# Reading an antibody interface on GroES

The target is GroES from Streptococcus salivarius, the co-chaperonin that caps the GroEL folding chamber. The site is a patch of strands and loops where acidic side chains mingle with hydrophobic ones, and the binder is an antibody Fv.

Target sequence: MALKPLGDRIVVHFEETEEKTASGFVLAGASHEATKTAEVLAVGEGIRTLTGELIALSVAAGDKVLVENGAGVNVKDGDDSVSIIREADILAVLA

Starting binder: VH: QVQLVQSGAEVKKPGSSVKVSCKASGYTSTYLNISWVRQAPGQGLEYLGIILTYFREINYNEKFKGRVTITADKSTSTAYMELSSLRSEDTAVYYCARLPIRIGGRSGRFGVWGQGTMVTVSS VL: DVVMTQSPLSLPVTLGQPASISCRSSQSLLNSYGFNALYWFQQRPGQSPRRLIYEASNRASGVPDRFSGSGSGTDFTLKISRVEAEDVGVYYCMQNLQEPYTFGQGTKLEIK

All structures and binding outcomes here are computed predictions, not measurements. The prefixes H: and L: mark the binder's heavy and light chains, and unprefixed residues belong to GroES. Numbering is sequential along each chain. Each variant is built from the baseline, the best design so far.

## The heavy-chain loops

With H:Arg106 to Glu in CDR-H3, the better predicted binder is the baseline rather than the variant. Arginine rests against Ala60 and shares a backbone hydrogen bond with Ala61, while glutamate holds no lasting contact. The pose shifts, losing salt bridges to Glu39 and Asp77 but gaining one to Asp63. Added negative charge may suit this acidic surface poorly.

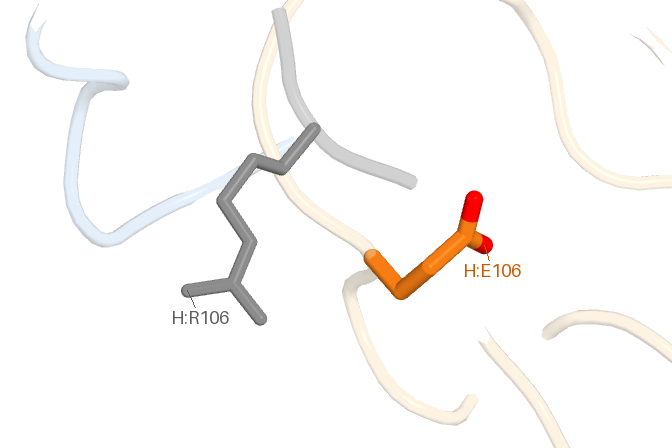
H:Arg106 to Glu, with the old binder laid onto the new pose, the old side chain gray and the new orange; target residues, blue in other close-ups, are too distant to appear. Each close-up shows one of several predicted models, with close polar atoms joined by dashes; the discussion ignores those that don't recur across predictions.

Carrying H:Ser29 to His in CDR-H1 and H:Tyr54 to Gln in CDR-H2, the binder is predicted to underperform the baseline. Histidine keeps serine's hydrogen bond to Glu39 and adds packing against His13, Glu39 and Leu41. Glutamine still touches Leu41 but gives up tyrosine's contact with Ala2 and hydrogen bond to the Leu3 backbone. Losing the ring is a plausible cause, though neither substitution is isolated.

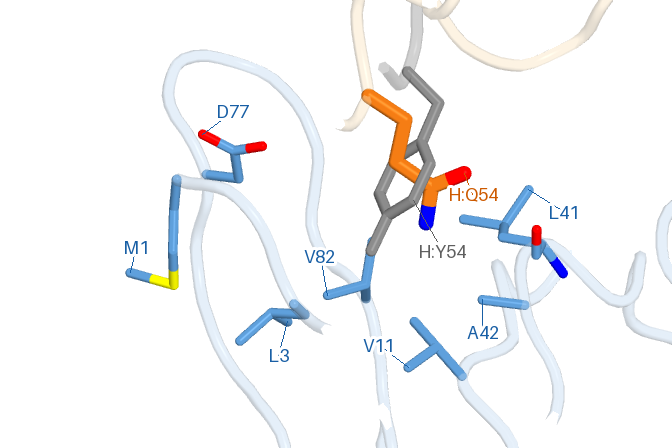
H:Tyr54 to Gln near Leu3, Leu41 and Val82.

For H:Arg109 to Ala in CDR-H3, computed affinity shows no real departure from the baseline. Arginine lies along Gly62, Asp63 and Lys64 and hydrogen-bonds to the Ala95 backbone. Alanine retains Gly62 and bonds to Asp63 through its own backbone, so the long side chain seems dispensable in this design. The baseline stays.

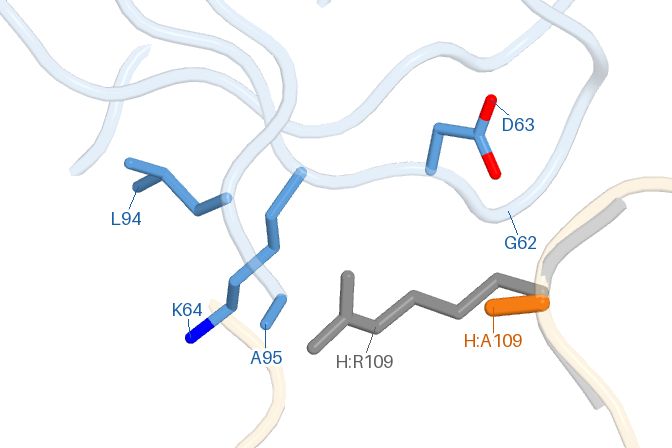
H:Arg109 to Ala beside Gly62, Asp63, Lys64 and Ala95.

The model suggests that H:Thr30 to Asp in CDR-H1, together with H:Tyr54 to Asn, leaves affinity far lower than before. Threonine only grazes Asp80, while tyrosine sits against Ala2 and Leu41. The variant cannot be placed reliably on GroES, so charge repulsion and lost aromatic packing are only possible explanations.

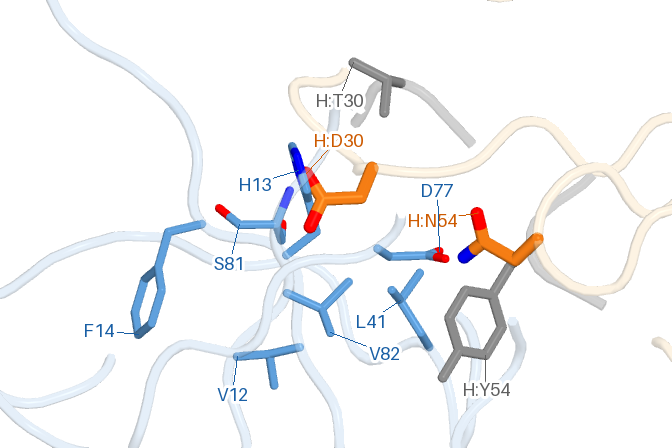
H:Thr30 to Asp and H:Tyr54 to Asn, laid onto the earlier pose near His13, Leu41 and Asp77.

H:Arg109 to Leu is expected to make little difference to binding. Like alanine, leucine trades arginine's side-chain contacts for a backbone hydrogen bond to Asp63. The salt bridge from H:Arg56 to Asp77 also disappears, at no evident cost. Leucine is not carried forward.

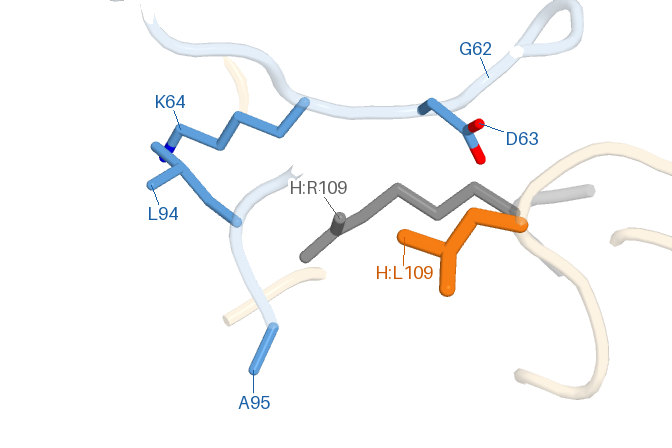
H:Arg109 to Leu beside Gly62, Asp63 and Lys64.

The H:Tyr27 to His variant, in CDR-H1, seems in the model to bind about as strongly as the baseline. Tyrosine just brushes Glu39, whereas histidine's backbone hydrogen-bonds to Lys64. That gain may be offset as H:Thr28 leaves Glu15 and H:Arg109 leaves Gly62 and Asp63. The baseline is unchanged.

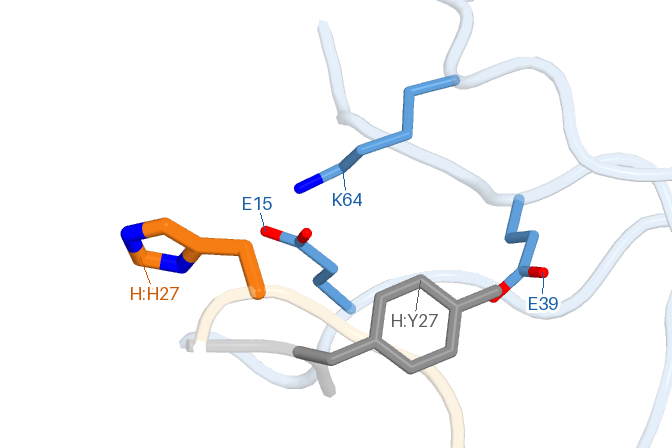
H:Tyr27 to His near Glu15, Glu39 and Lys64.

Between the baseline and H:Arg109 to Ser, neither is the better predicted binder, so arginine stays. Serine gives up the packing from Gly62 to Lys64 and the bond to Ala95, and hardly reaches Asp63. Those contacts again appear to add little to the starting design.

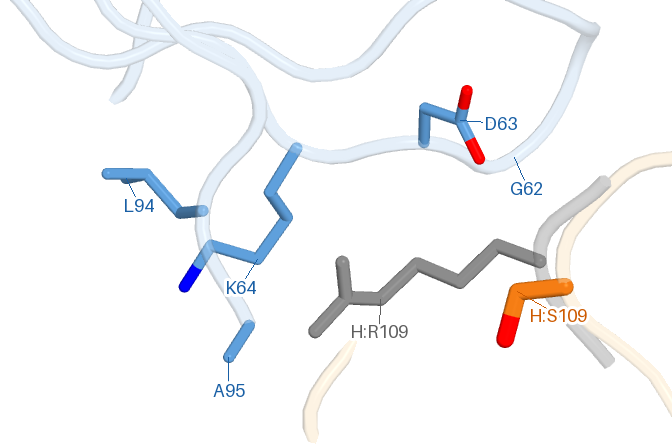
H:Arg109 to Ser near Asp63, Lys64 and Ala95.

## The surfaces around Leu41 and Ala61

The binder carrying H:Tyr31 to Asp in CDR-H1 falls short of the baseline in predicted binding. Tyrosine covers His13 and Leu41 and hydrogen-bonds to Asp77. Aspartate instead puts a negative charge near Asp80, and neighboring links to Glu39 and Asp77 vanish. Lost packing and repulsion probably both contribute.

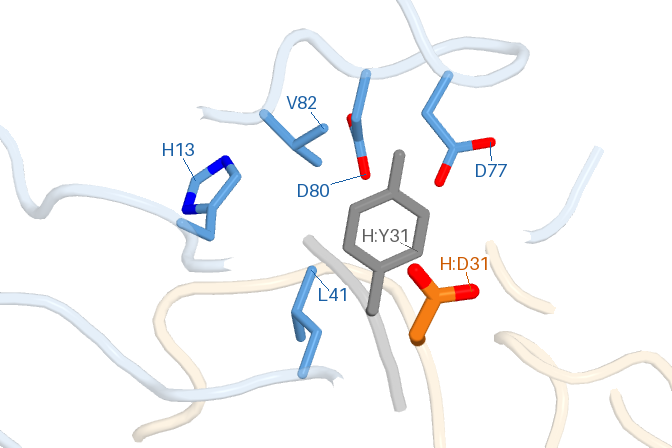
H:Tyr31 to Asp among His13, Leu41, Asp77 and Asp80.

For H:Gly108 to Tyr in CDR-H3, predicted affinity declines from the baseline. Glycine makes a backbone-to-backbone hydrogen bond with Ala61. Tyrosine exchanges it for contact with Val59, and H:Arg98 loses its salt bridge to Glu39. A bulky side chain may keep the two backbones apart.

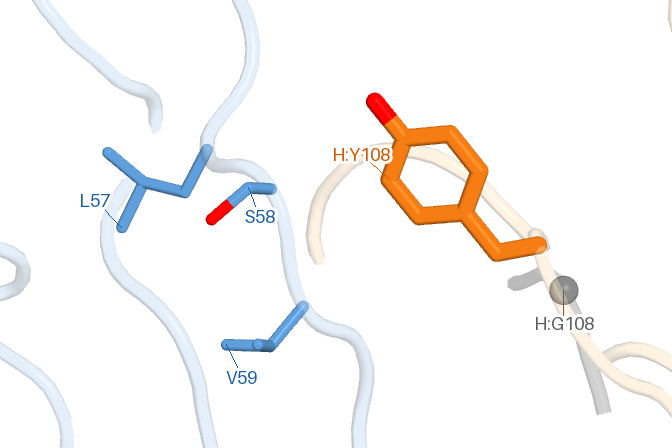
H:Gly108 to Tyr near Leu57, Ser58 and Val59, with the old binder laid onto the new pose.

Modelling suggests that H:Tyr54 to Lys leaves affinity far below the baseline. No dependable bound arrangement emerges, so the new contacts are unknown. A flexible, charged chain presumably cannot replace a ring that lies against Ala2 and Leu41, even with acidic residues nearby.

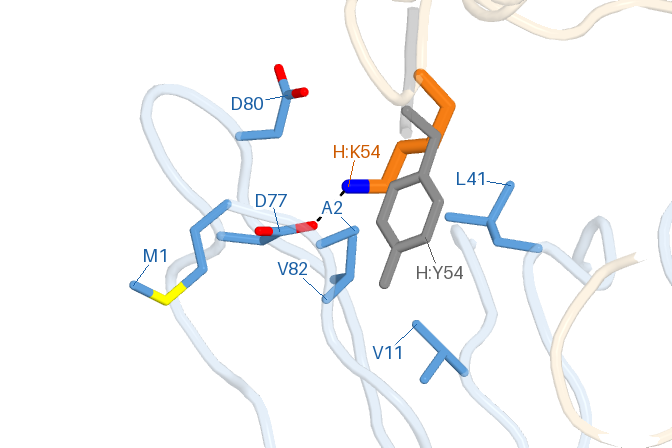
H:Tyr54 to Lys near Ala2, Leu41, Asp77 and Val82.

H:Gly108 to Ile is predicted to make binding worse. The backbone bond to Ala61 goes, and isoleucine finds no stable partner. Both an aromatic and a branched side chain now lose this bond, suggesting that the loop needs glycine's small size or flexibility.

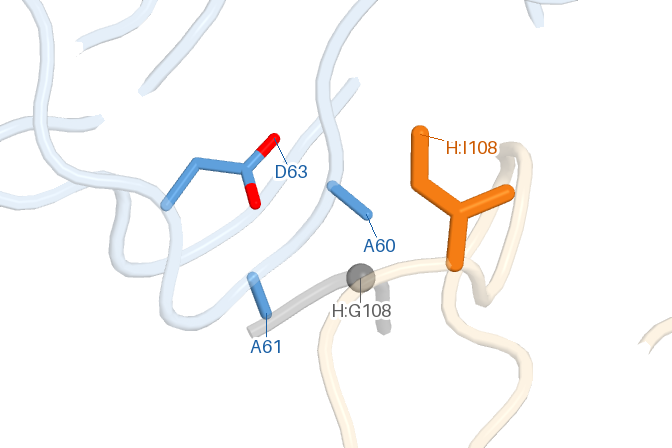
H:Gly108 to Ile near Ala60, Ala61 and Asp63.

## CDR-H3 and the light chain

The variant combining H:Arg102 to Leu in CDR-H3 with L:Ala37 to Phe in CDR-L1 appears in the model to bind more strongly than the baseline. Neither position holds a steady contact with GroES before or after, so direct contacts do not explain the gain. Elsewhere, H:Ile101 settles against Ala61, H:Ser29 against Glu39 and H:Tyr31 against Asp80, while H:Arg109 loses packing. The new hydrophobic residues may reshape the loops, but their effects cannot be separated. Both enter the baseline.

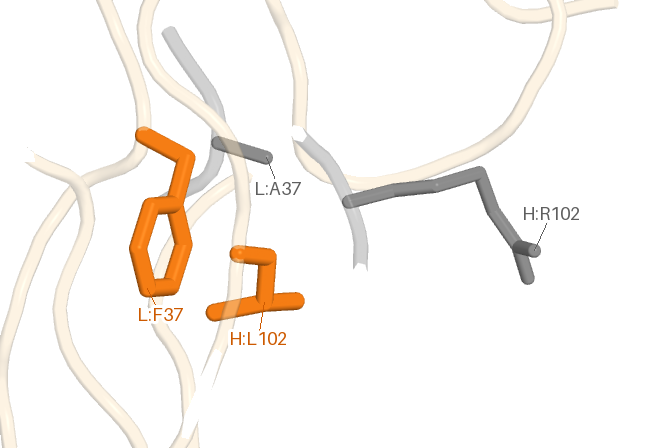
H:Arg102 to Leu and L:Ala37 to Phe, with no target residue close enough to draw.

Comparing this baseline with a variant carrying H:Arg109 to Ser and L:Tyr33 to Asn, the baseline is by far the better predicted binder. Arginine now forms a salt bridge with Asp63, which serine cannot replace. The CDR-L1 tyrosine spans Leu54, Ile55 and Ala56 and hydrogen-bonds to the Glu45 backbone, while asparagine keeps only Ala56. Either loss could matter, since serine's neutral result comes from a different baseline.

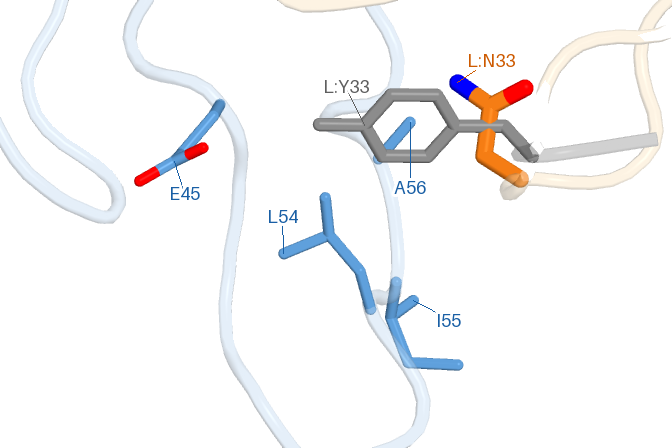
L:Tyr33 to Asn beside Glu45, Leu54, Ile55 and Ala56.

## Around Glu39 and Asp63

With H:Tyr27 to Phe, the binder outperforms the baseline in computed binding. Tyrosine skims Glu15 and Lys64, and phenylalanine only skims Glu39. The gains lie elsewhere: H:Thr28 packs against Ala38 and Glu39, and H:Tyr54 reaches Val82, although H:Thr30 loses a hydrogen bond to Asp80. A nonpolar ring may seat CDR-H1 better than tyrosine or histidine does. This variant becomes the baseline.

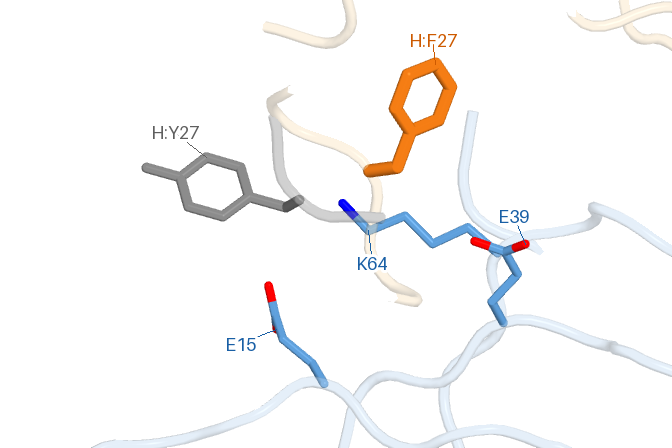
H:Tyr27 to Phe near Glu15, Glu39 and Lys64.

For H:Arg109 to Trp, predicted affinity drops steeply from the baseline. Arginine here only grazes Asp63 and Val93. Tryptophan presses against Glu39, Leu41, Ala61 and Gly62 and adds a backbone bond to Ala61. However, H:Thr28 loses Ala38, and H:Ser29 loses its bond to His13 and packing against Glu39. The large ring may win its contacts at CDR-H1's expense.

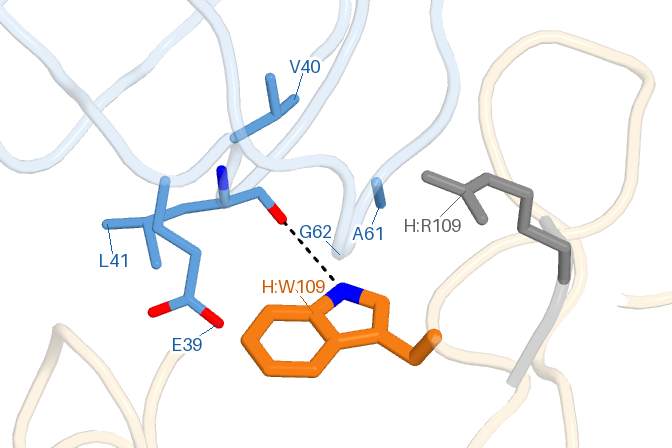
H:Arg109 to Trp near Glu39, Leu41, Ala61 and Gly62, with the old binder laid onto the new pose.

On this baseline, the model suggests that H:Arg109 to Leu leaves affinity far lower. Leucine replaces arginine's light touch with packing and a backbone hydrogen bond at Asp63, so the contacts do not explain the drop. Since tryptophan also fares badly, arginine's charge may now matter. The same substitution is neutral in the starting design, so tolerance need not carry over between baselines.

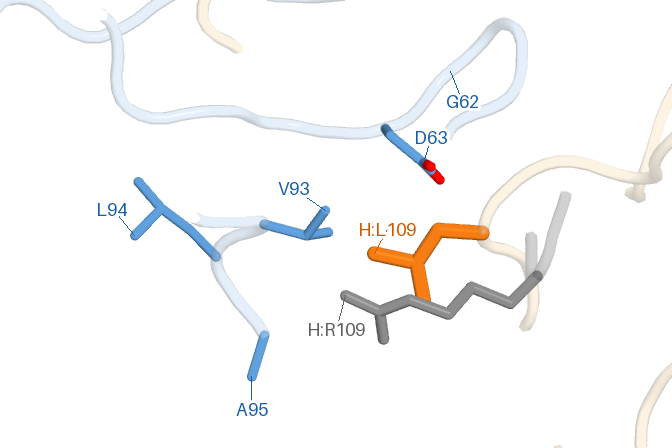
H:Arg109 to Leu near Gly62, Asp63 and Val93.

## Beside His13 and Ala42

H:Thr30 to Leu, paired with H:Phe55 to Met in CDR-H2, is expected to make binding much worse. Leucine packs against His13, which threonine scarcely reaches, but H:Ser29 loses its own hold there. Methionine keeps phenylalanine's contact with Ala2 and loses Ala42. Crowding in CDR-H1, the missing ring or both could be responsible.

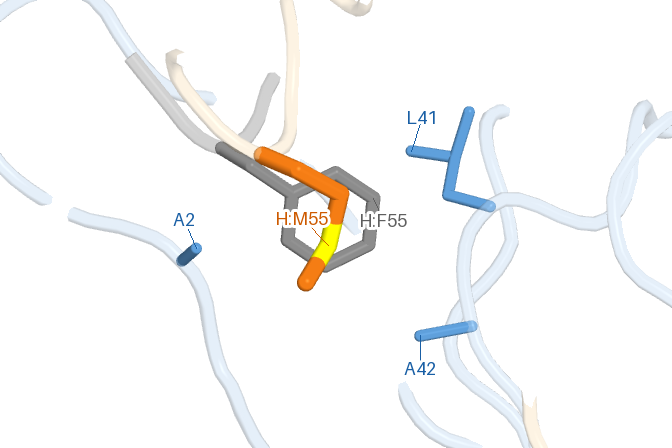
H:Phe55 to Met beside Ala2, Leu41 and Ala42.

## The whole interface

The best design carries H:Tyr27 to Phe, H:Arg102 to Leu and L:Ala37 to Phe. It is predicted to bind far better than the start, with a confidently modelled interface.

Final binder: VH: QVQLVQSGAEVKKPGSSVKVSCKASGFTSTYLNISWVRQAPGQGLEYLGIILTYFREINYNEKFKGRVTITADKSTSTAYMELSSLRSEDTAVYYCARLPILIGGRSGRFGVWGQGTMVTVSS VL: DVVMTQSPLSLPVTLGQPASISCRSSQSLLNSYGFNFLYWFQQRPGQSPRRLIYEASNRASGVPDRFSGSGSGTDFTLKISRVEAEDVGVYYCMQNLQEPYTFGQGTKLEIK

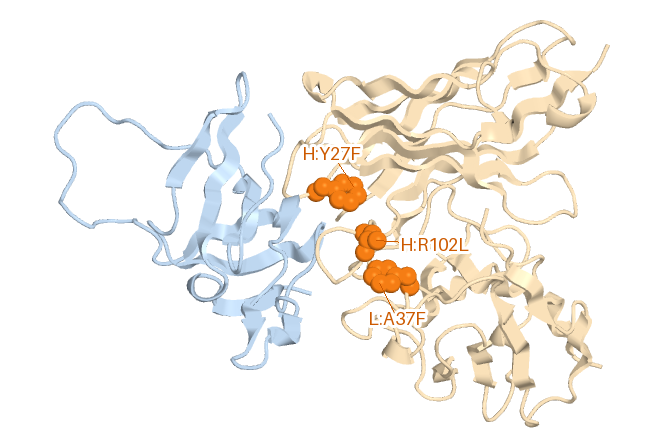
The final complex, with GroES pale blue, the binder pale orange and the substituted side chains as orange spheres.

The predictions favor aromatic rings over this target's hydrophobic patches. H:Tyr31 and H:Tyr54 flank Leu41, and L:Tyr33 covers Leu54 through Ala56, each adding a hydrogen bond. H:Phe55, H:Ile101, H:Ile103, H:Phe110 and L:Phe35 extend the packing. Small, polar H:Thr28 and H:Ser29 fit beside Glu39, while positive H:Arg56, H:Lys74 and H:Arg98 pair with Asp77, Asp80 and Glu39, respectively.

Behind those contacts, the predictions favor H:Phe27 and the H:Leu102 and L:Phe37 pair, along with keeping H:Gly108 and, in the improved design, H:Arg109. They disfavor adding acidic residues against this acidic surface, replacing the contacting tyrosines with nonaromatic polar or charged residues, and adding bulk that gains local contacts while loosening CDR-H1.